# Designing a minibinder against a flavin reductase-like protein

The target is a flavin reductase-like domain-containing protein from Alphaproteobacteria. Its site spans an N-terminal helix, a stretch of helix and loop further along the chain, and neighbouring strands. The binder has 72 residues, forming three helices and a short tail. All structures and binding effects here are computational predictions, not measurements.

Target sequence: MDLINFRNVLSKFATGVTVVSTIDTNNNPIGMTVNSFSSVSLDPPLVLWSIGIKQPSYDIFMNAKGYSVNILSKDQKDVCNLFSSPIEDKFKKVKYKLSENGFPIIKNSLAWFDCVKWKYYPGGDHQILVAEVKSFFANKYDPLIFWNGSLV

Starting binder: RKKISEDEFLKKFVEFAKKVGKVMRKIDENELSSPEAREEMEKLFKKFMKEVGMEDSGKTLEDFLDYINFNV

Here is the predicted structure of the unmutated complex.
């Protein structure tokens, strides 16, 4: 498989940008930038994203009770870059609150979902993390868009 | 050794991501084949790793393509 060209073709599909976050067993917040977020169902209300098996945070997400999804606004390119990078202790650099389920909600995000684990499925070198939405919120901001390898 | 601040790392990381994106657009424009684009990305990657002091980290171009493509 020509993986360079595969990544390039995948990039033709414009997406929003999210930070998916949870807590470890010591209640330390973790998160990562992804664009694999999708809706799944209205009844029950389900969403998904996928996490690479090689990710440093993989075991934390797989063992967590759930996660939050933070849809980023156009003004949050710095949040996007921080949470896509291999830097440690990212939540020391952003303002956030905890959801009712105890997951980080990044301040000034366009929208968020507070989710608990539903079912996880294998997907090649990733796991697909389907979760039930318990609460959600949206602001009136413009979205951050990722297309063709760039933030638009 | 690793004297670069986290803020400077993020700056270099973002610059690297933008340069990779430009190489990808050259594939779109038929200016580079996929193997040629990979060669250019490897050159960019080596320069980036030297700038951030990670030459001996064992990390590869593929590791950082995962980071900048948000499939991580």
């Amino acid at each position: 498989m020509d993986l360079i060209n595969f990544r390039n073709v995948l990039s033709k599909f414009a997406t929003g940008v999210t930070v998916v976050s949870t807590i470890d067993t010591n209640n330390n917040p973790i998160g990562m930038t992804v664009n694999s977020f999708s809706s799944v169902s209205l009844d029950p209300p389900l969403v998904l994203w996928s996490i690479g098996i090689k990710q440093p945070s993989y075991d934390i997400f797989m063992n967590a009770k759930g996660y939050s999804v933070n849809i980023l606004s156009k003004d949050q390119k710095d949040v996007c870059n921080l949470f896509s990078s291999p830097i440690e202790d990212k939540f020391k650099k952003v303002k956030y609150k905890l959801s009712e389920n105890g997951f980080p909600i990044i301040k000034n995000s366009l929208a968020w979902f507070d989710c608990v684990k539903w079912k996880y499925y294998p997907g090649g070198d990733h796991q697909i993390l389907v979760a039930e939405v318990k609460s959600f919120f949206a602001n009136k901001y413009d979205p951050l868009i990722f297309w063709n390898g760039s933030l638009v | 050794r690793k004297k670069i601040s986290e803020d400077e790392f993020l700056k270099k990381f973002v610059e690297f991501a933008k340069k990779v994106g430009k190489v990808m657009r050259k594939i779109d424009e038929n200016e580079l084949s996929s193997p040629e684009a990979r060669e250019e990305m490897e050159k960019l990657f080596k320069k980036f790793m030297k700038e951030v002091g990670m030459e001996d980290s064992g990390k590869t171009l593929e590791d950082f393509l995962d980071y900048i493509n948000f499939n991580v």

Each variant is built on the best design so far, called the reference, and compared with it. Changes are always in the binder. Because they come in groups, explanations are inferences.

## The target's N-terminal helix and the region around Ile87

Binder Asp28 hydrogen-bonds to target Asn8 and forms a salt bridge with Lys12, while binder Met41 rests on target Ile4 and Phe64 grazes target Pro86. What follows from D28Q, M41K and F64A?

Predicted binding is much weaker. Gln28 bonds to target Asn8 and Asn148 but cannot form the salt bridge, Lys41 hardly reaches Ile4, and Ala64 has no lasting contact. Losing both a charge pair and hydrophobic bulk may explain the drop.

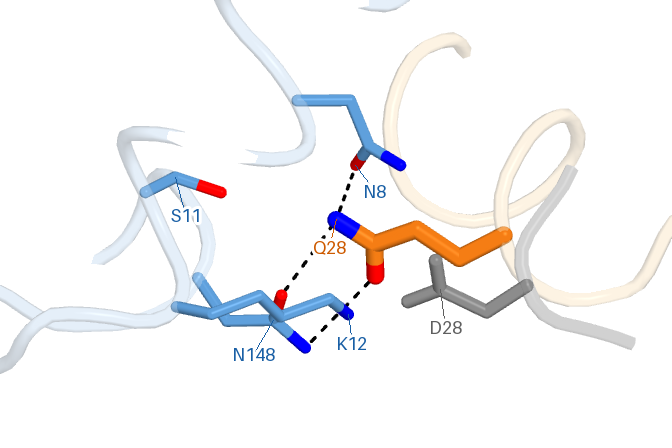
D28Q near target Asn8, Lys12 and Asn148, with the old side chain gray, the new one orange and target residues blue. Each close-up shows one of several predicted models, with close polar atoms joined by dashes; the text goes by what most predictions agree on, which may be fewer bonds.

Binder Met24 lies against target Ile4 and Asn8, and binder Arg38 also meets Ile4. How do M24F and R38E fare?

The variant ranks about level, and the reference stays. Phe24 adds contact with target Arg7, and Glu38 still touches Ile4, suggesting some tolerance at both positions.

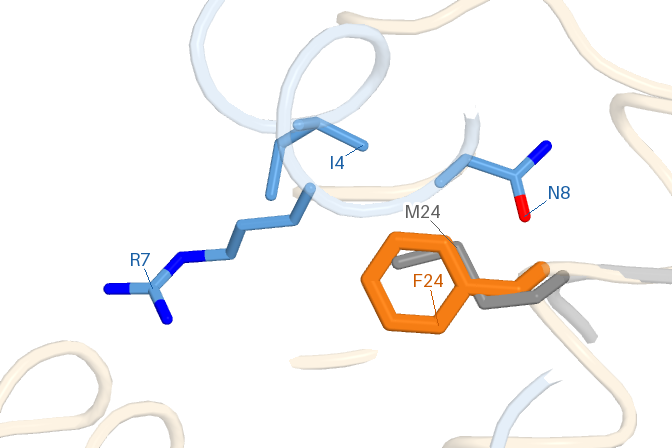
M24F beside target Ile4, Arg7 and Asn8.

Binder Glu6 touches target Ile87 and pairs with Lys93, while binder Leu10 sits against target Asn81, Leu82 and Ile87. What do E6Y and L10W do?

Predicted affinity falls sharply. Tyr6 keeps its neighbours but forfeits the salt bridge. Trp10 adds target Ser85, yet binder Val14 loses target Asn81, so crowding may compound the lost charge.

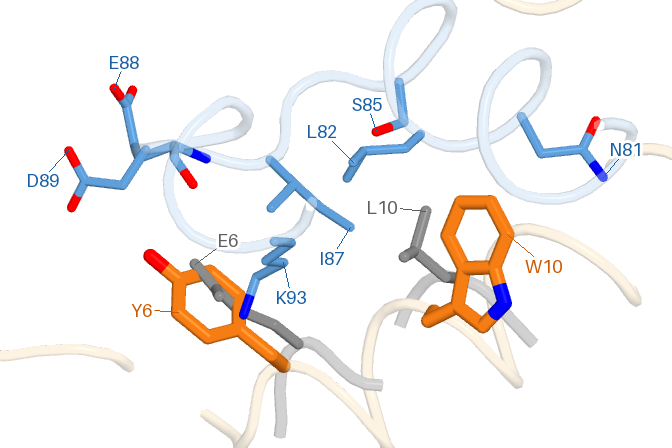
L10W and E6Y near target Asn81, Leu82, Ile87 and Lys93.

Binder Asn30 lies in a loop without steady target contact. What happens when N30G joins E6D, which shortens the partner of target Lys93?

This variant outperforms the reference in silico and replaces it, so both changes carry forward. Asp6 keeps the salt bridge and the contact with target Ile87, and Gly30 stays off the target. These contacts do not explain the gain, although glycine may ease the loop's turn.

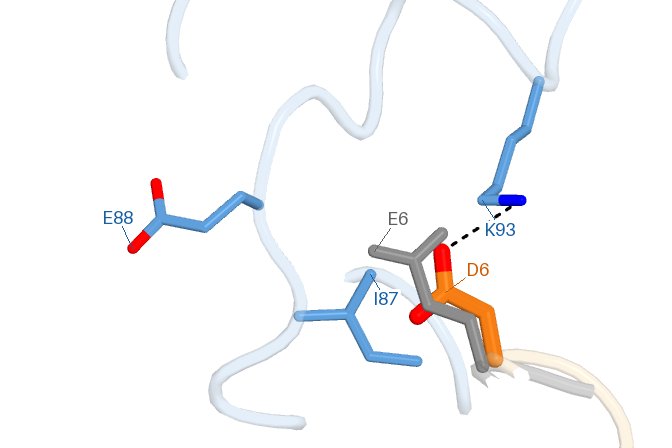
E6D beside target Ile87, Glu88 and Lys93.

## The binder's tail and helical faces

Binder Ser34 hydrogen-bonds to target Asp2. In the current reference, tail residue Asn71 touches target Met32 and bonds to Gln55. What is the effect of S34K and N71W?

The variant ranks far lower. Lys34 pairs with Asp2, while Trp71 moves to target Cys80, Asn81, Ser84 and Leu151. The pose shifts, breaking the bridge from binder Asp28 to target Lys12 and the contact of Met41 with target Ile4. The new interactions apparently come at the expense of established ones.

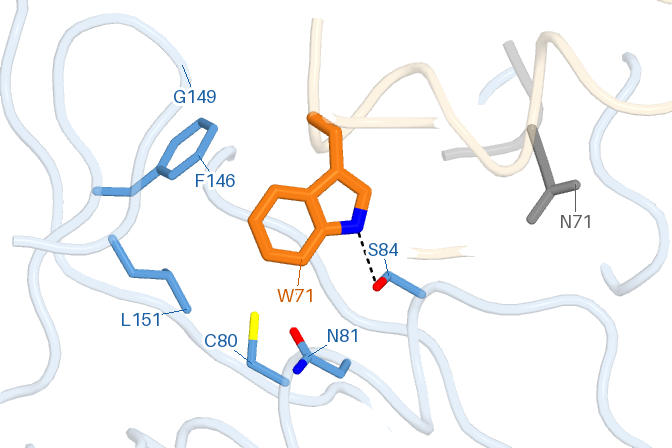
N71W near target Cys80, Asn81, Ser84 and Leu151, with the old binder laid onto the new pose.

Binder Asp6 pairs with target Lys93, Phe13 covers target Ser84 and Ser85, and Ile27 skims the target's N-terminal helix. How do D6Q, F13W and I27E compare?

They are far inferior by the score. Gln6 trades its salt bridge for a bond to the backbone of target Glu88, though binder Asp7 takes up Lys93. Trp13 slides toward target Pro86. Glu27 approaches target Asp2, and repulsion may explain why that residue loses its bond to binder Ser34.

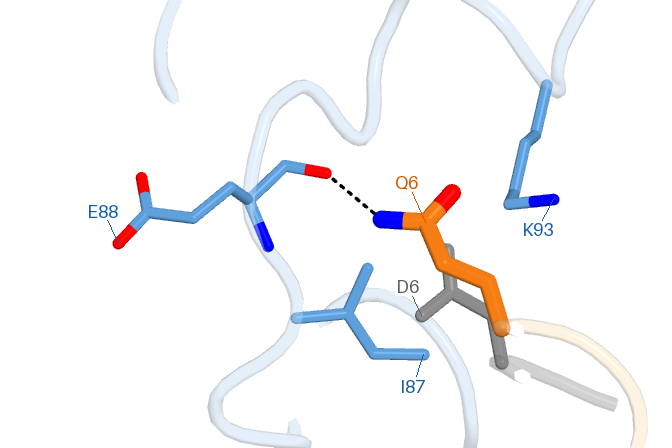
D6Q beside target Ile87, Glu88 and Lys93.

Binder Phe9 covers target Pro86 and Ile87, Arg38 now only brushes target Ile4, and Leu65 leans on target Arg7. What comes of F9L, R38S and L65I?

Predicted binding is far weaker. All three keep their partners, though binder Leu10 loses target Leu82. The contacts explain little, but leucine may cover the Pro86 and Ile87 patch less fully than a ring does.

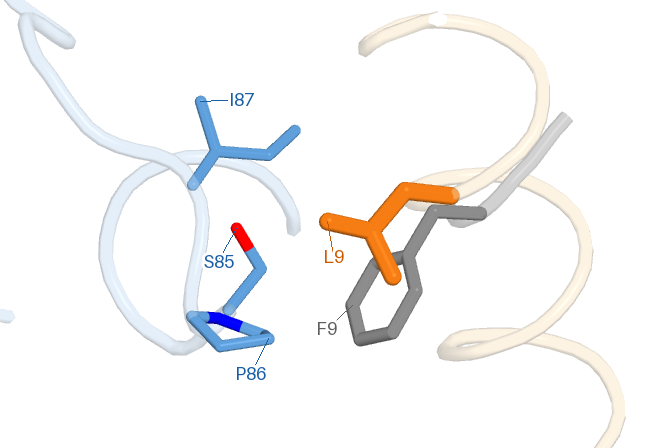
F9L against target Ser85, Pro86 and Ile87.

Binder Ile27 lightly touches target Ile4, Asn5 and Asn8, and Leu65 contacts target Arg7. Where do I27T and L65R leave the design?

It underperforms badly in silico. Thr27 settles on Ile4, but Arg65 puts a positive charge beside Arg7, whose salt bridge with binder Asp66 disappears. Repulsion is a plausible cause.

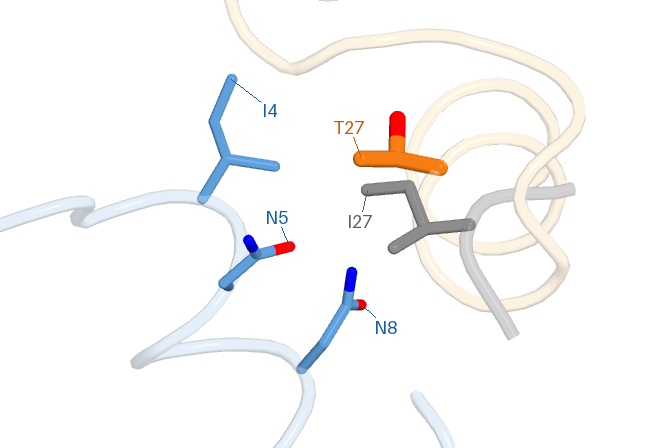
I27T near target Ile4, Asn5 and Asn8.

Binder Phe9 rests on target Pro86 and Ile87, and Asp28 engages target Asn8 and Lys12. What do F9K and D28E bring?

Predicted affinity falls. Lys9 keeps Ile87 but loses Pro86, and Glu28 keeps the salt bridge but loses Asn8. The shorter aspartate seems better placed to serve both partners.

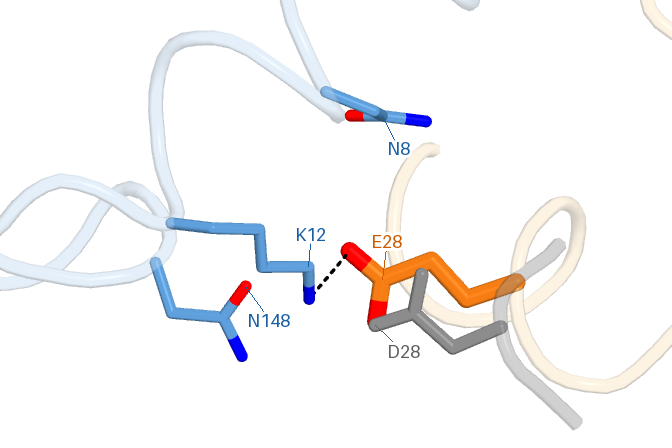
D28E near target Asn8, Lys12 and Asn148.

Binder Phe70 nestles among target Val17, Thr33, Val34, Asn35, Cys80, Ser84, Phe146 and Leu151. Binder Leu65 meets target Arg7, which Glu62 only grazes. How do E62A, L65V and F70M perform?

The variant ranks much lower. Ala62 loses touch with the target, Val65 still meets Arg7, and Met70 retains only Asn35. Vacating this largely hydrophobic pocket is probably the main cost.

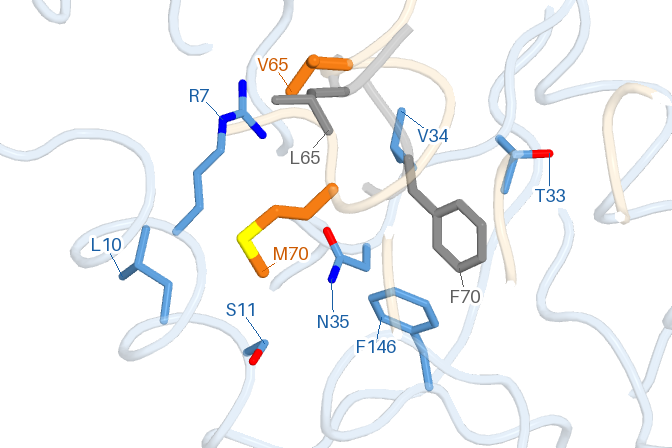
F70M and L65V near target Arg7, Thr33, Val34, Asn35 and Phe146.

Binder Phe9 lies on target Pro86 and Ile87, Met41 lies on target Ile4, and Val72 brushes target Arg7, Asn35 and His126. What results from F9Y, M41V and V72L?

The result is inferior by the score. Tyr9 keeps both partners, and Leu72 touches target Leu10 and gains a backbone hydrogen bond with Arg7. Val41 no longer reaches Ile4, a loss that may outweigh those additions.

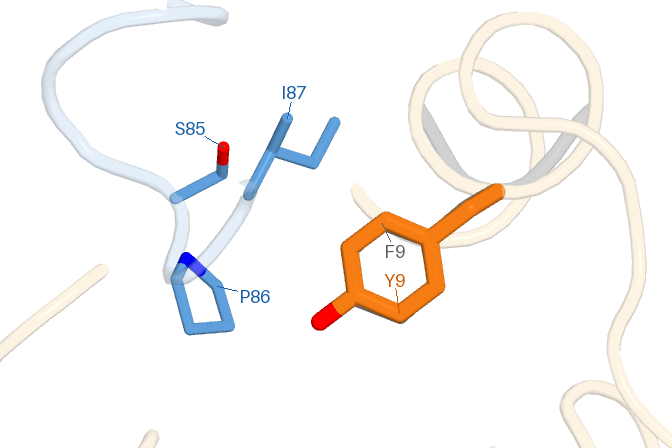
F9Y against target Ser85, Pro86 and Ile87.

Binder Met24 contacts target Ile4 and Asn8, Tyr67 rests on target Pro86, and Val72 is only loosely engaged. What happens with M24F, Y67R and V72Q?

Predicted binding is stronger, and all three changes pass into a new reference. Phe24 again reaches target Arg7. Arg67 keeps Pro86 and bonds to the backbone of target Ser84 and Ser85, despite the nearby positive charge of target Lys90. Gln72 takes over target Met32 and Gln55 from binder Asn71 and bonds to the backbone of target Thr33 and Gly52. Binder Phe70 also gains a backbone bond with target Asn35. Since M24F earlier appeared in a level variant, the new hydrogen bonds are the likelier source of the gain, though no change is isolated.

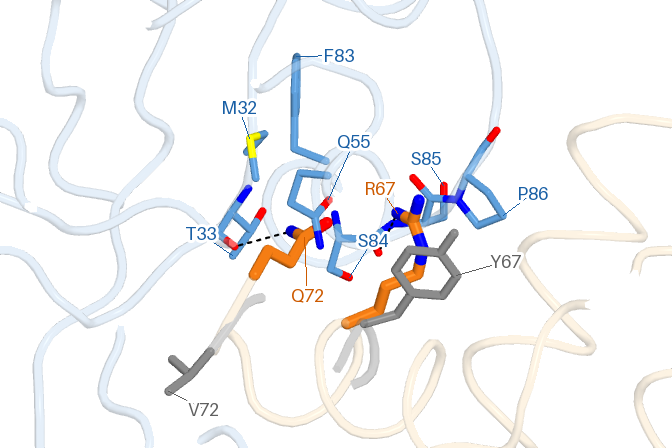
V72Q and Y67R near target Met32, Thr33, Gln55, Ser84, Ser85 and Pro86.

## Around target Ser84 and Asn8

Binder Phe13 covers target Ser84 and Ser85, while Gln72 bonds to target Thr33 and Gly52. What do F13W and Q72I do?

The variant underperforms in silico. Trp13 adds a bond to Ser84 and contact with target Pro86. Ile72 still touches target Met32 and Gln55 but loses both hydrogen bonds, suggesting that packing alone does not replace them.

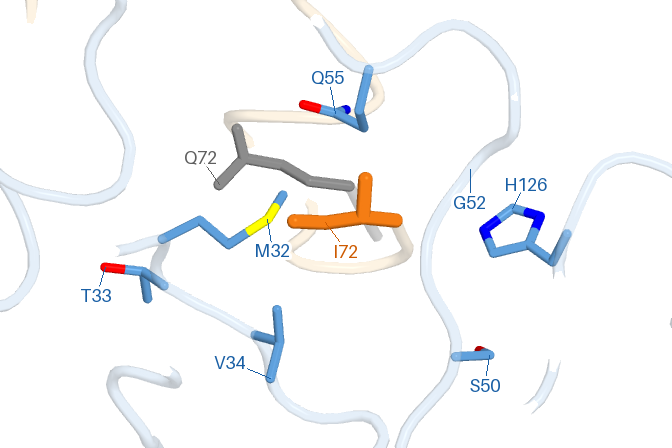
Q72I near target Met32, Thr33, Gly52 and Gln55.

Binder Phe13 sits on target Ser84 and Ser85, Ile27 skirts target Asn8, and Asp28 pairs with target Lys12. How do F13R, I27T and D28Q fare?

Predicted affinity falls steeply. Arg13 bonds to Ser84, and Thr27 remains peripheral. Gln28 bonds to target Lys12 and Asn148 without a salt bridge, and binder Arg25 loses bonds it has in this reference to target Asn8 and Asn148. Disruption of this polar network may be responsible, as may the loss of the ring at position 13.

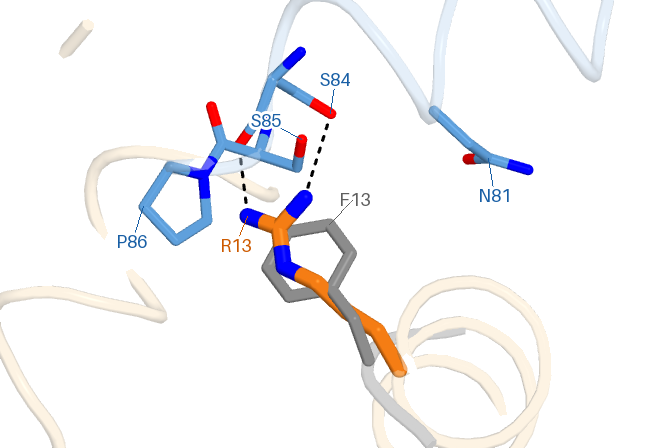
F13R beside target Asn81, Ser84, Ser85 and Pro86.

Binder Ile27 and Glu62 both make only glancing contact with the target's N-terminal helix. What is the effect of I27Q and E62Y?

The variant ranks lower. Gln27 bonds to target Asn5, and Tyr62 lies against target Ile4 and Arg7. However, binder Phe24 loses Arg7 and Ser34 loses Ile4, so the newcomers may simply displace existing contacts.

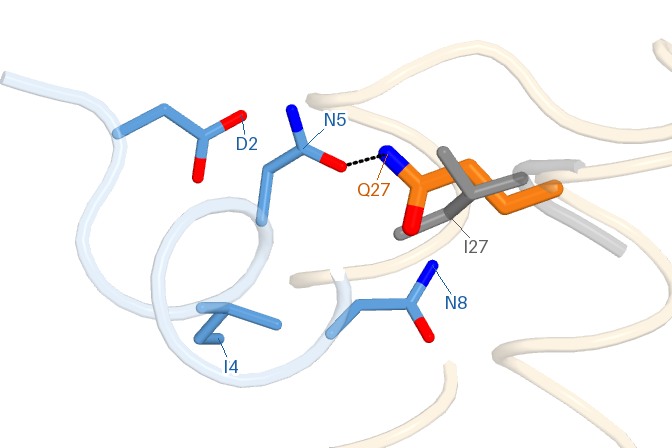
I27Q near target Asp2, Ile4, Asn5 and Asn8.

Binder Leu10 touches target Leu82 and Ile87, Asp28 engages target Asn8 and Lys12, and Leu65 meets target Arg7. What follows from L10D, D28E and L65M?

Predicted binding is much weaker. Met65 keeps Arg7, but Glu28 again loses Asn8. Asp10 abandons its hydrophobic partners for a bond to target Ser85, and target Lys93 switches from binder Asp6 to Asp7. A charge probably suits this nonpolar spot poorly.

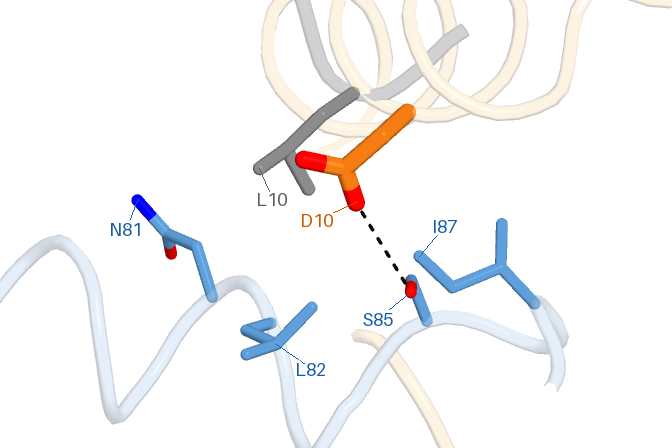
L10D near target Asn81, Leu82, Ser85 and Ile87.

## The whole interface

The best design carries E6D, M24F, N30G, Y67R and V72Q. It ranks far higher than the start, and its interface is predicted with confidence.

Final binder: RKKISDDEFLKKFVEFAKKVGKVFRKIDEGELSSPEAREEMEKLFKKFMKEVGMEDSGKTLEDFLDRINFNQ

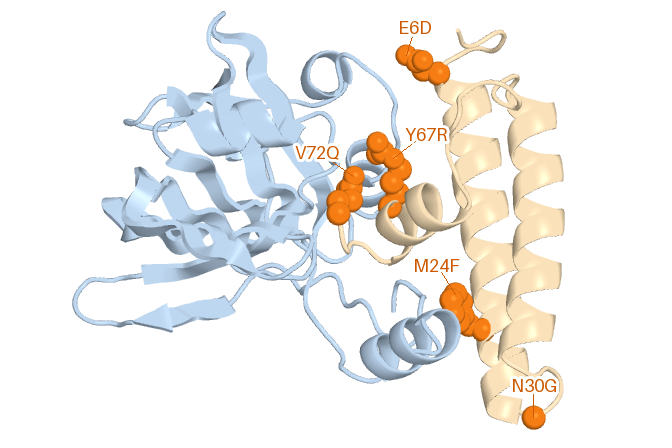
The final complex, with the target pale blue, the binder pale orange and side chains that differ from the start as orange spheres.

Although no position is tested alone, the predictions favor a binder that holds three regions at once. At the target's N-terminal helix, they favor hydrophobic binder residues at 24, 41 and 65 against Ile4 and Arg7, with Asp28 serving target Asn8 and Lys12 and Asp66 pairing with Arg7. From target Leu82 to Ile87, they favor binder Phe9, Leu10 and Phe13 for packing and Arg67 for backbone hydrogen bonds, with a nearby acid at position 6 for target Lys93. In the tail, they favor Phe70 filling its pocket and Gln72 bonding to the target's backbone.

The predictions disfavor neutralizing the acids at binder positions 6 and 28, lengthening Asp28, shrinking Met41 or replacing Phe70 with methionine. They also argue against charges at 9 and 10, like charges beside target Asp2 or Arg7, and bulky additions that gain contacts by dislodging others.